# Tuning a nanobody against a Dongia deserti response regulator

The target is a response regulator from Dongia deserti, or possibly one domain of it.

Target sequence: MVLAEHGRRIRVLVVDDDPGVAAITRQMAEQLGHVVESIGDSRLFVTAVVRFKPDVIIIDVLMPEVDGFELMQCLIDLDYTGHVVVMSGAENYPAMVASIAKAKGRMTVAALHKPFRLAELKAALGHAAGRGSSEG

Starting nanobody, numbered sequentially along the chain: QVQLVETGGGLVQAGGSLRLSCATSGFTISRSYMGWYRQAPGKERELVASIASSGYTDYADSVKGRFTISRDNAKNTISLEMNSLKPDDTAVYYCNIVRYDHEAEDNWGQGTQVTVSS

Modelled complex:
């Protein structure tokens, strides 16, 4: 087995109620060699985080049923210390990211504009893939 | 010293209902993310329902629509209403603070057995 393909394998949770975006994001993360789970229902979020134990959570903050800030508060309450990638197509993206970063304290946060390509996803995940220190 | 006492389990036929209760002491649950876990023989303990301090609830896909978690901050208790029970729900049920990663030294109660016969 080629070690480089899976040397920094991480666990990625995709949270997006758009099944097309979720499927593409999952496909790209799996192409990068990662273990991926996706959910479209934000009411499954906490149990998914605890059961799957993701190194990275990719969240579309503009979901109709749950405010993305509420999901970030859940992560704070869980004492999540991993990496969060905020997906957004919104024009006010820089202000939103800055607000989330100020609120987070213990998580690392990166941004991913939709639409995105594989290289952009790889860059967004690279912080967690490097931090995981699975290079043993 | 944190203590958690689960009650309300028992033997029930498939399709039946049970209500579990969790009495907590040694901390105030009003600011805690609380949840119900279950552990079937030979399996890992899994989170099945959670309730944030805000009242936001979350469920495992396997129990969604059948289980309802609630909290009573004044009584320092949480509850789990379990409806339409299936044999696959057979497990020991535990309550605890919900954490991203539980360590071996985490404080667990004895749990309460739920057995669902077909």
């Amino acid at each position: 087995m080629v070690l480089a393909e899976h040397g920094r394998r991480i666990r990625v949770l995709v949270v997006d109620d758009d099944p097309g975006v979720a499927a593409i994001t999952r496909q790209m993360a799996e192409q990068l060699g990662h273990v991926v789970e996706s959910i479209g229902d934000s009411r499954l979020f906490v149990t998914a985080v605890v059961r799957f134990k993701p190194d990275v959570i990719i969240i579309d903050v503009l979901m109709p049923e749950v405010d993305g800030f509420e999901l970030m508060q859940c992560l704070i309450d869980l004492d999540y210390t991993g990496h969060v990638v905020v997906m957004s197509g919104a024009e006010n993206y820089p202000a939103m990211v800055a607000s989330i970063a100020k609120a987070k304290g213990r998580m690392t946060v990166a941004a991913l504009h939709k639409p995105f390509r594989l290289a952009e996803l790889k860059a967004a995940l690279g912080h967690a893939a490097g931090r995981g220190s699975s290079e043993g | 010293q944190v203590q958690l006492v689960e009650t309300g389990g028992g033997l029930v036929q498939a399709g039946g209902s049970l209500r579990l209760s969790c009495a907590t002491s040694g901390f105030t649950i009003s600011r805690s993310y609380m949840g119900w876990y279950r552990q079937a023989p030979g399996k890992e303990r899994e989170l099945v329902a959670s309730i944030a301090s805000s009242g936001y609830t979350d469920y495992a896909d396997s129990v969604k629509g059948r289980f309802t978690i609630s909290r009573d901050n004044a009584k320092n208790t949480i509850s789990l209403e379990m409806n339409s029970l299936k044999p696959d729900d057979t497990a020991v049920y535990y309550c605890n603070i919900v954490r991203y990663d539980h360590e071996a030294e985490d404080n667990w109660g004895q749990g309460t057995q739920v057995t669902v016969s077909s």

Every structure and outcome here is a computer prediction, and none has been tested by experiment.

## 1. What does V98L do in CDR3?

Result: V98L is a predicted loss against the starting design. The binder's Val98 rests on the target's Leu78. Leucine is also hydrophobic but reaches farther, and with it the complex has no reliable pose. The extra length may not fit this arrangement. The starting design remains the running best.

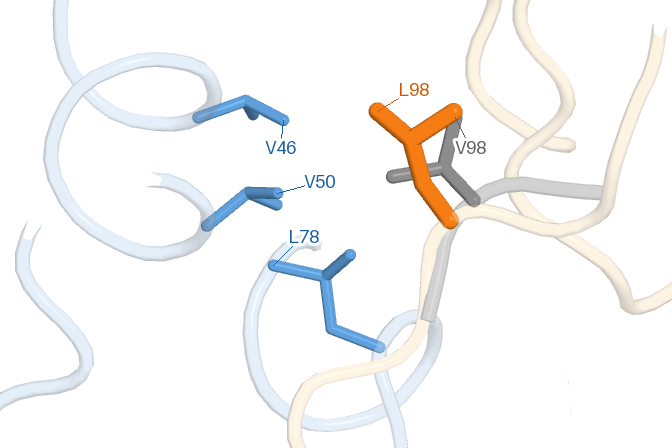
V98L near the target's Val46, Val50 and Leu78, with the old side chain in gray, the new one in orange and target residues in blue. These views use one predicted model apiece and draw its polar contacts as dashes; the description keeps to bonds found in a majority of the models.

## 2. How do Y100R and D101E fare together?

Result: The pair comes out behind in the prediction and is dropped. In CDR3, Tyr100 lies against the target's Val49, Lys53 and Tyr80 and hydrogen-bonds to the backbones of Pro54 and Leu78, while its neighbor Asp101 has no lasting contact. The variant cannot be placed with confidence. Arginine puts a positive charge near the target's Lys53, a plausible problem, but the two mutations cannot be judged separately.

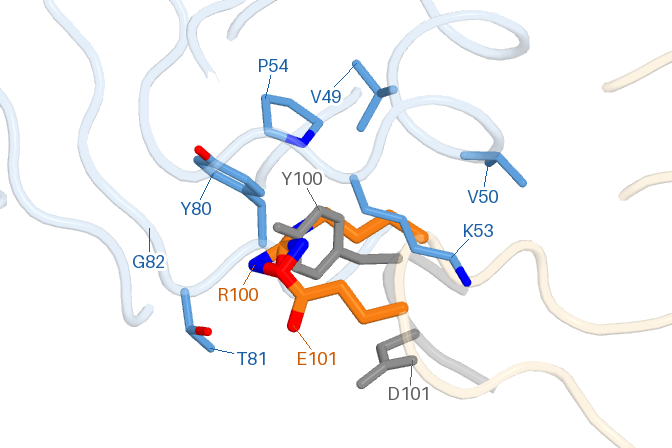
Y100R and D101E near the target's Val49, Lys53, Pro54 and Tyr80.

## 3. What happens with Y100G?

Result: Y100G makes a poorer predicted binder, so tyrosine stays. Glycine could in principle keep the backbone hydrogen bond to the target's Leu78, but it has no side chain to set against Val49, Lys53 and Tyr80, and it loosens the loop. No dependable pose emerges, which suggests that the ring helps anchor CDR3.

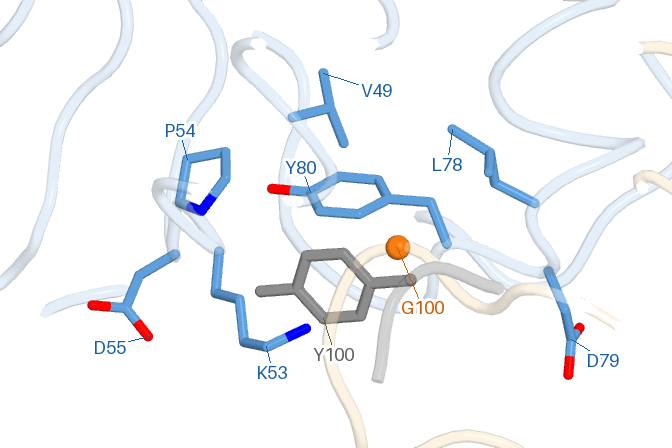
Y100G among the target's Val49, Lys53, Pro54, Leu78 and Tyr80.

## 4. What does Y33S change in CDR1?

Result: Y33S is a predicted gain and becomes the running best. The binder's Tyr33 touches the target's Val46, Cys74, Asp77 and Leu78, whereas serine touches only Asp77. The reduced contact does not itself explain the gain. Perhaps tyrosine is too bulky here, and a smaller polar side chain sits more easily beside the aspartate.

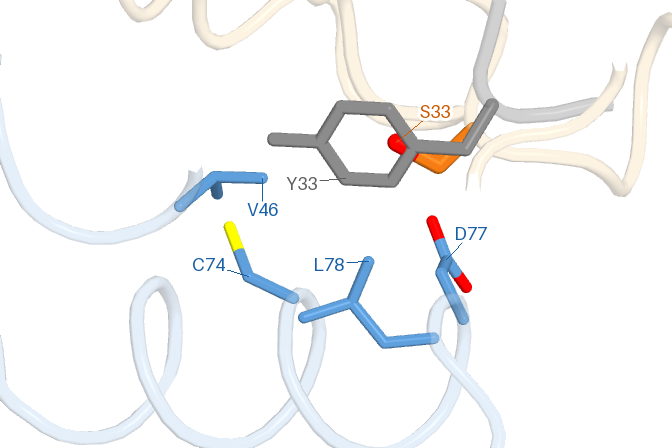
Y33S beside the target's Val46, Cys74, Asp77 and Leu78.

## 5. How does A52V affect the Ser33 design?

Result: The prediction puts A52V far behind the running best, and alanine is kept. Ala52, in CDR2, only grazes the target's Cys74 and Asp77. With valine, the binder has no clear placement. In this arrangement, a branched side chain may crowd the target's helix or the neighboring binder loops.

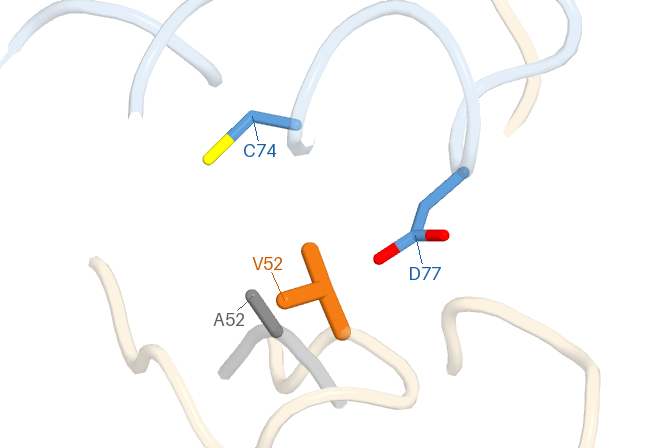
A52V near the target's Cys74 and Asp77.

## 6. What comes of Y100D?

Result: Y100D is a large predicted loss and is discarded. In the running best, the binder's Tyr100 still lies on the target's Val49, Lys53 and Tyr80, with hydrogen bonds to Lys53, Pro54 and Leu78. Aspartate might seem a natural partner for lysine, yet the pose becomes uncertain. A short, charged group probably cannot replace a broad ring on this partly nonpolar surface.

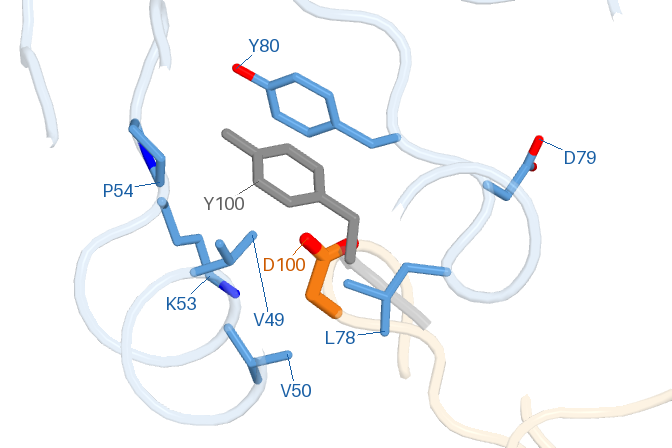
Y100D laid onto the earlier design's pose, near the target's Val49, Lys53, Leu78 and Tyr80.

## 7. Where does Y56F leave the design?

Result: Predicted binding is about unchanged, and the running best stands. In CDR2, Tyr56 hydrogen-bonds to the backbone of the target's Ser42 and leans on Val66, Glu70 and Cys74. Phenylalanine keeps that packing but lacks the hydroxyl, so the bond disappears. It seems to contribute little.

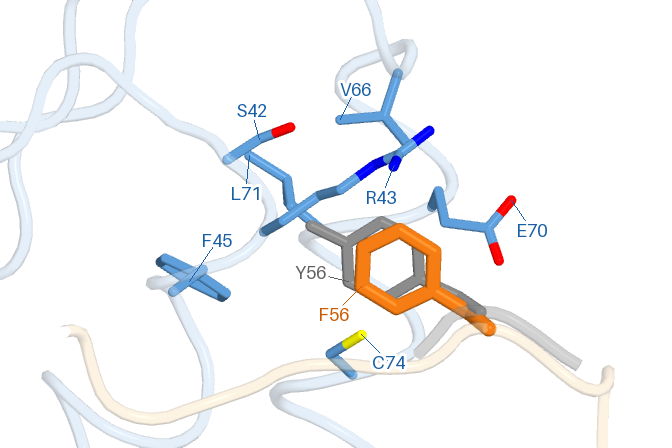
Y56F among the target's Ser42, Val66, Glu70 and Cys74.

## 8. What about Y56H?

Result: Y56H comes out roughly level in the prediction and is not adopted. The smaller, more polar ring gives up the target's Ser42, Val66 and Cys74, staying against Glu70 and forming a hydrogen bond to it. The new bond may offset the lost packing, or this binder position may simply be undemanding.

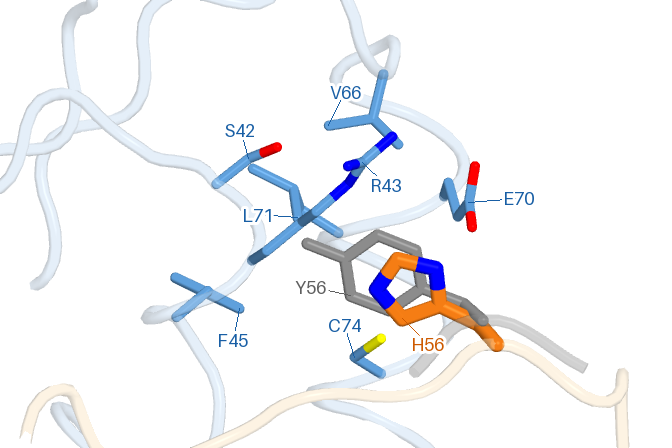
Y56H near the target's Ser42, Val66, Glu70 and Cys74.

## 9. How do Y56F and Y100W combine?

Result: Together they bring no clear predicted change, so neither is carried forward. The binder's Phe56 rests on the target's Val66 and Cys74, again without the Ser42 bond. Trp100 covers the target's Lys53, Leu78 and Tyr80 and keeps the backbone bond to Leu78. It loses the Val49 contact and the bonds to Lys53 and Pro54, but bonds to the backbone of Asp79. Since Y56F alone is neutral, a second large aromatic appears acceptable at position 100.

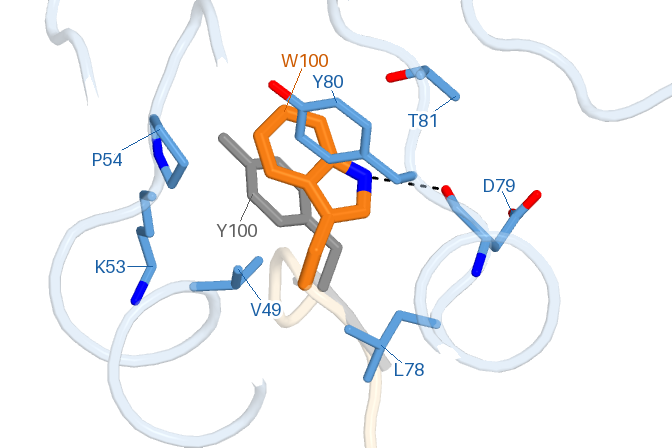
Y100W among the target's Lys53, Leu78, Asp79 and Tyr80.

## 10. What do S33H and V98L do as a pair?

Result: This variant comes out ahead in the prediction and takes over as the running best. Where the binder's Ser33 only touches the target's Asp77, histidine also hydrogen-bonds to it and reaches Val46. At position 98, valine's contact with the target's Leu78 gives way to leucine's with Val50.

The whole pose shifts. The binder's Asp58 now packs against the target's Thr47 and forms a salt bridge with Arg51, and Tyr100 gains contact with Pro54. The binder's Leu47 leaves the target's Thr47, while its Ser53 and Tyr56 lose their bonds to the target's Asp77 and Ser42. V98L alone is a predicted loss in the starting design, so its effect may depend on its surroundings, but neither mutation can take sole credit here.

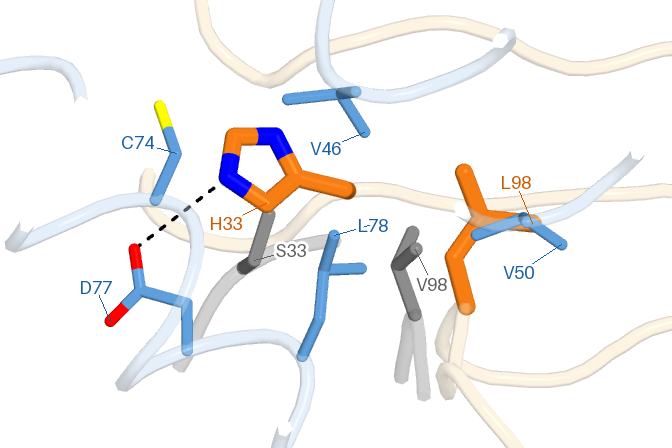
S33H and V98L near the target's Val46, Val50, Asp77 and Leu78.

## 11. What is the effect of S50H?

Result: S50H is about even with the running best in the prediction, and serine stays. In CDR2, Ser50 only brushes the target's Thr47, while histidine packs against it and forms a hydrogen bond. The binder's Leu98 also picks up the target's Leu78. However, His33 loses hold of the target's Asp77, and Tyr100 no longer packs on Pro54, so the changes may cancel.

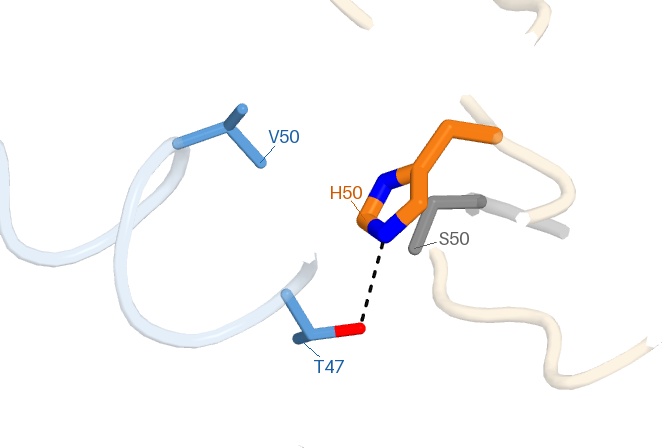
S50H beside the target's Thr47 and Val50.

## 12. How does Y100I compare?

Result: Y100I is a much poorer predicted binder and is set aside. Isoleucine still finds plenty to touch on the target, namely Val49, Lys53, Leu78 and Tyr80, and its backbone bonds to Lys53. But tyrosine's hydrogen bonds to the target's Pro54 and Leu78 are gone, as is the bond from the binder's His33 to Asp77. Hydrophobicity alone seems insufficient: tyrosine and tryptophan both offer a flat ring and a side-chain hydrogen-bond donor.

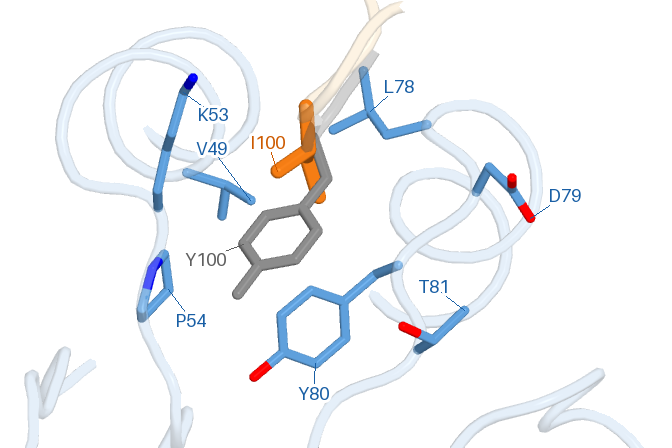
Y100I among the target's Val49, Lys53, Pro54, Leu78 and Tyr80.

## 13. What follows from Y59W?

Result: Y59W falls behind in the prediction, leaving the running best in place. Tyr59, in CDR2, hardly reaches the target's Arg51. Tryptophan lies on Arg43, and its backbone bonds to Arg43 and Thr47 as the pose shifts. The binder's Leu47, Ser54 and Tyr56 gain contacts with the target's Thr47, Glu70 and Ser42, respectively. Meanwhile, the binder's His33 loses its bond to Asp77, and Asp58 loses Thr47 and Arg51. Several new contacts echo the starting design, so the larger ring may favor a return toward that arrangement.

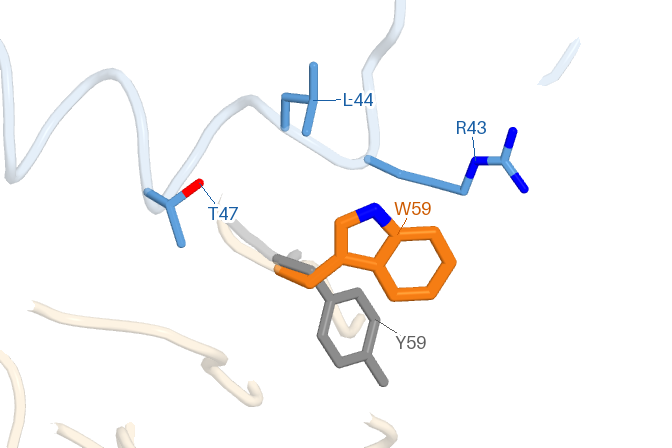
Y59W near the target's Arg43, Leu44 and Thr47, with the old binder laid onto the new pose.

## 14. What does D58M do in CDR2?

Result: The outcome is a predicted loss, and aspartate is retained. Methionine, being uncharged, cannot keep Asp58's salt bridge to the target's Arg51, and it leaves Thr47 for Val46. The pose moves: the binder's His33 meets the target's Cys74 but loses its bond to Asp77, which bonds to the binder's Ser53 instead. A long, nonpolar side chain may pull CDR2 into a less favorable position.

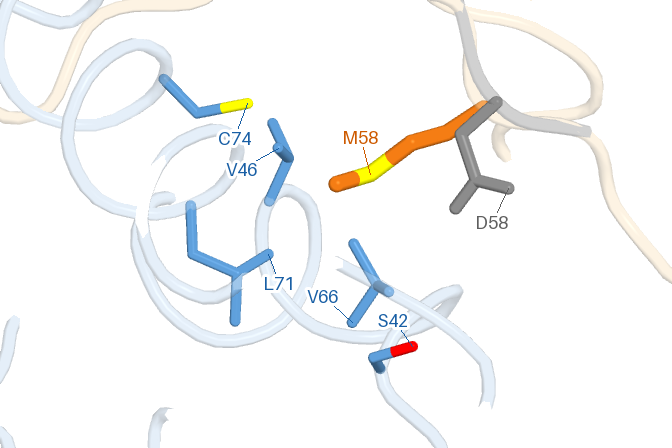
D58M near the target's Val46, Val66 and Cys74, with the old binder laid onto the new pose.

## 15. How does the design respond to D101I?

Result: D101I lands far behind in the prediction and is dropped. Asp101, in CDR3, has only a glancing contact with the target's Lys53, yet isoleucine leaves the complex without a trustworthy pose. The contacts do not explain so large an effect. A bulky, branched residue might distort the loop that presents Tyr100.

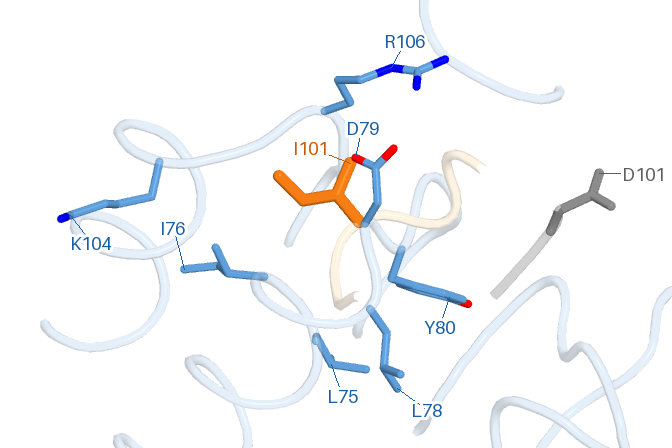
D101I laid onto the earlier design's pose, near the target's Leu78, Asp79, Tyr80 and Lys104.

## 16. And D101S?

Result: The prediction is essentially a tie, so the running best is unchanged. Serine gives up the faint contact with the target's Lys53 and makes no lasting one of its own. The negative charge therefore looks dispensable at binder position 101, at least when the replacement is small and polar.

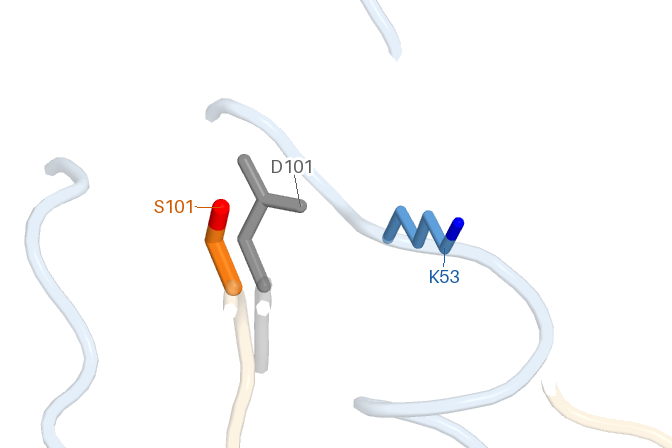
D101S near the target's Lys53.

## 17. What does D101P do to the loop?

Result: D101P gives a poorer predicted binder and is not kept. Proline packs against the target's Lys53 more than aspartate does. The binder's His102 gains the target's Thr81 and a bond to the backbone of Asp79, and its Ser50 bonds to Thr47. But His33 parts from the target's Asp77. Proline restricts the backbone, and may reposition CDR3 at the expense of the fit elsewhere.

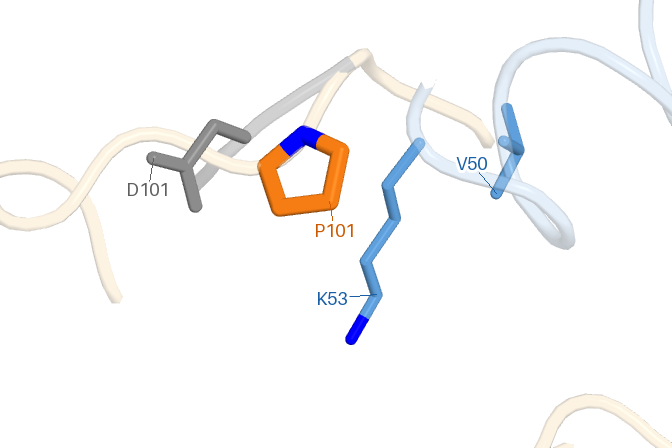
D101P near the target's Val50 and Lys53.

## 18. How does A52V affect the His33 and Leu98 design?

Result: Here A52V is a predicted gain and becomes the running best. The binder's Ala52 has no consistent contact in this pose, while valine reaches the target's Val46, pairing two hydrophobic side chains. The framework residue Leu47 now packs on the target's Arg51 and bonds to it through its own backbone, and the binder's Ser50 bonds to Thr47. Asp58's salt bridge to the target's Arg51 is lost, so it is apparently not essential.

The same mutation is a large predicted loss in variant 5. The shift that comes with S33H and V98L probably turns a cramped spot into a gap that valine can fill.

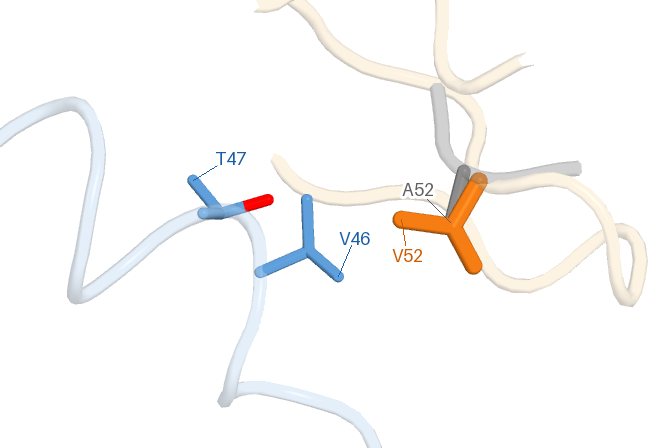
A52V beside the target's Val46 and Thr47.

## The final design

The best design overall carries Y33H, A52V and V98L. It comes out far ahead of the starting nanobody in the prediction, with a confidently modelled interface.

Final sequence: QVQLVETGGGLVQAGGSLRLSCATSGFTISRSHMGWYRQAPGKERELVASIVSSGYTDYADSVKGRFTISRDNAKNTISLEMNSLKPDDTAVYYCNILRYDHEAEDNWGQGTQVTVSS

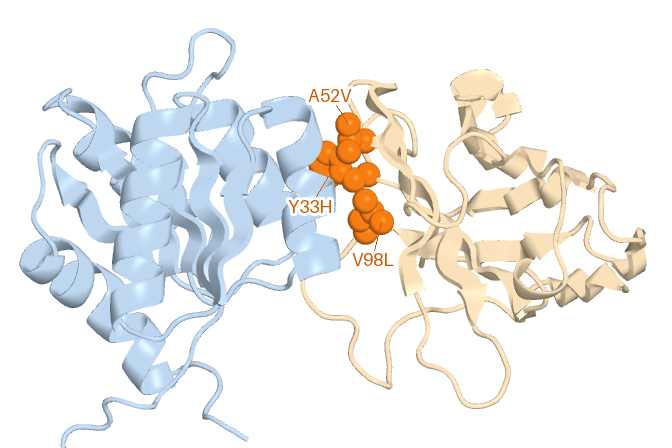
The whole final complex, with the target in pale blue, the binder in pale orange and the side chains that differ from the start as orange spheres.

## What this target wants from a binder

The predictions favor a large aromatic at binder position 100. Tyrosine covers the target's Lys53, Pro54, Leu78 and Tyr80 and hydrogen-bonds to the backbone there. Tryptophan appears tolerated, while glycine, aspartate and isoleucine all bring predicted losses.

They also favor modest hydrophobic side chains on the target's helical valines, with the binder's Val52 on Val46, and its Leu98 and Leu47 on Val50. At position 33, a polar residue smaller than tyrosine suits the target's Asp77, and histidine can bond to it while touching Val46. Around the target's Thr47, the favored binder residues are Ser50, or equally histidine, and Asp58. Position 56 ends up against the target's Arg43 and Leu44, and accepts tyrosine, phenylalanine or histidine in the earlier pose.

The predictions disfavor methionine at binder position 58, tryptophan at 59, and isoleucine or proline at 101, where aspartate or serine will do. Extra contacts alone do not ensure a predicted gain, and Val52 and Leu98 are favored only in the right company, so a rejected mutation can be worth revisiting once the pose has moved.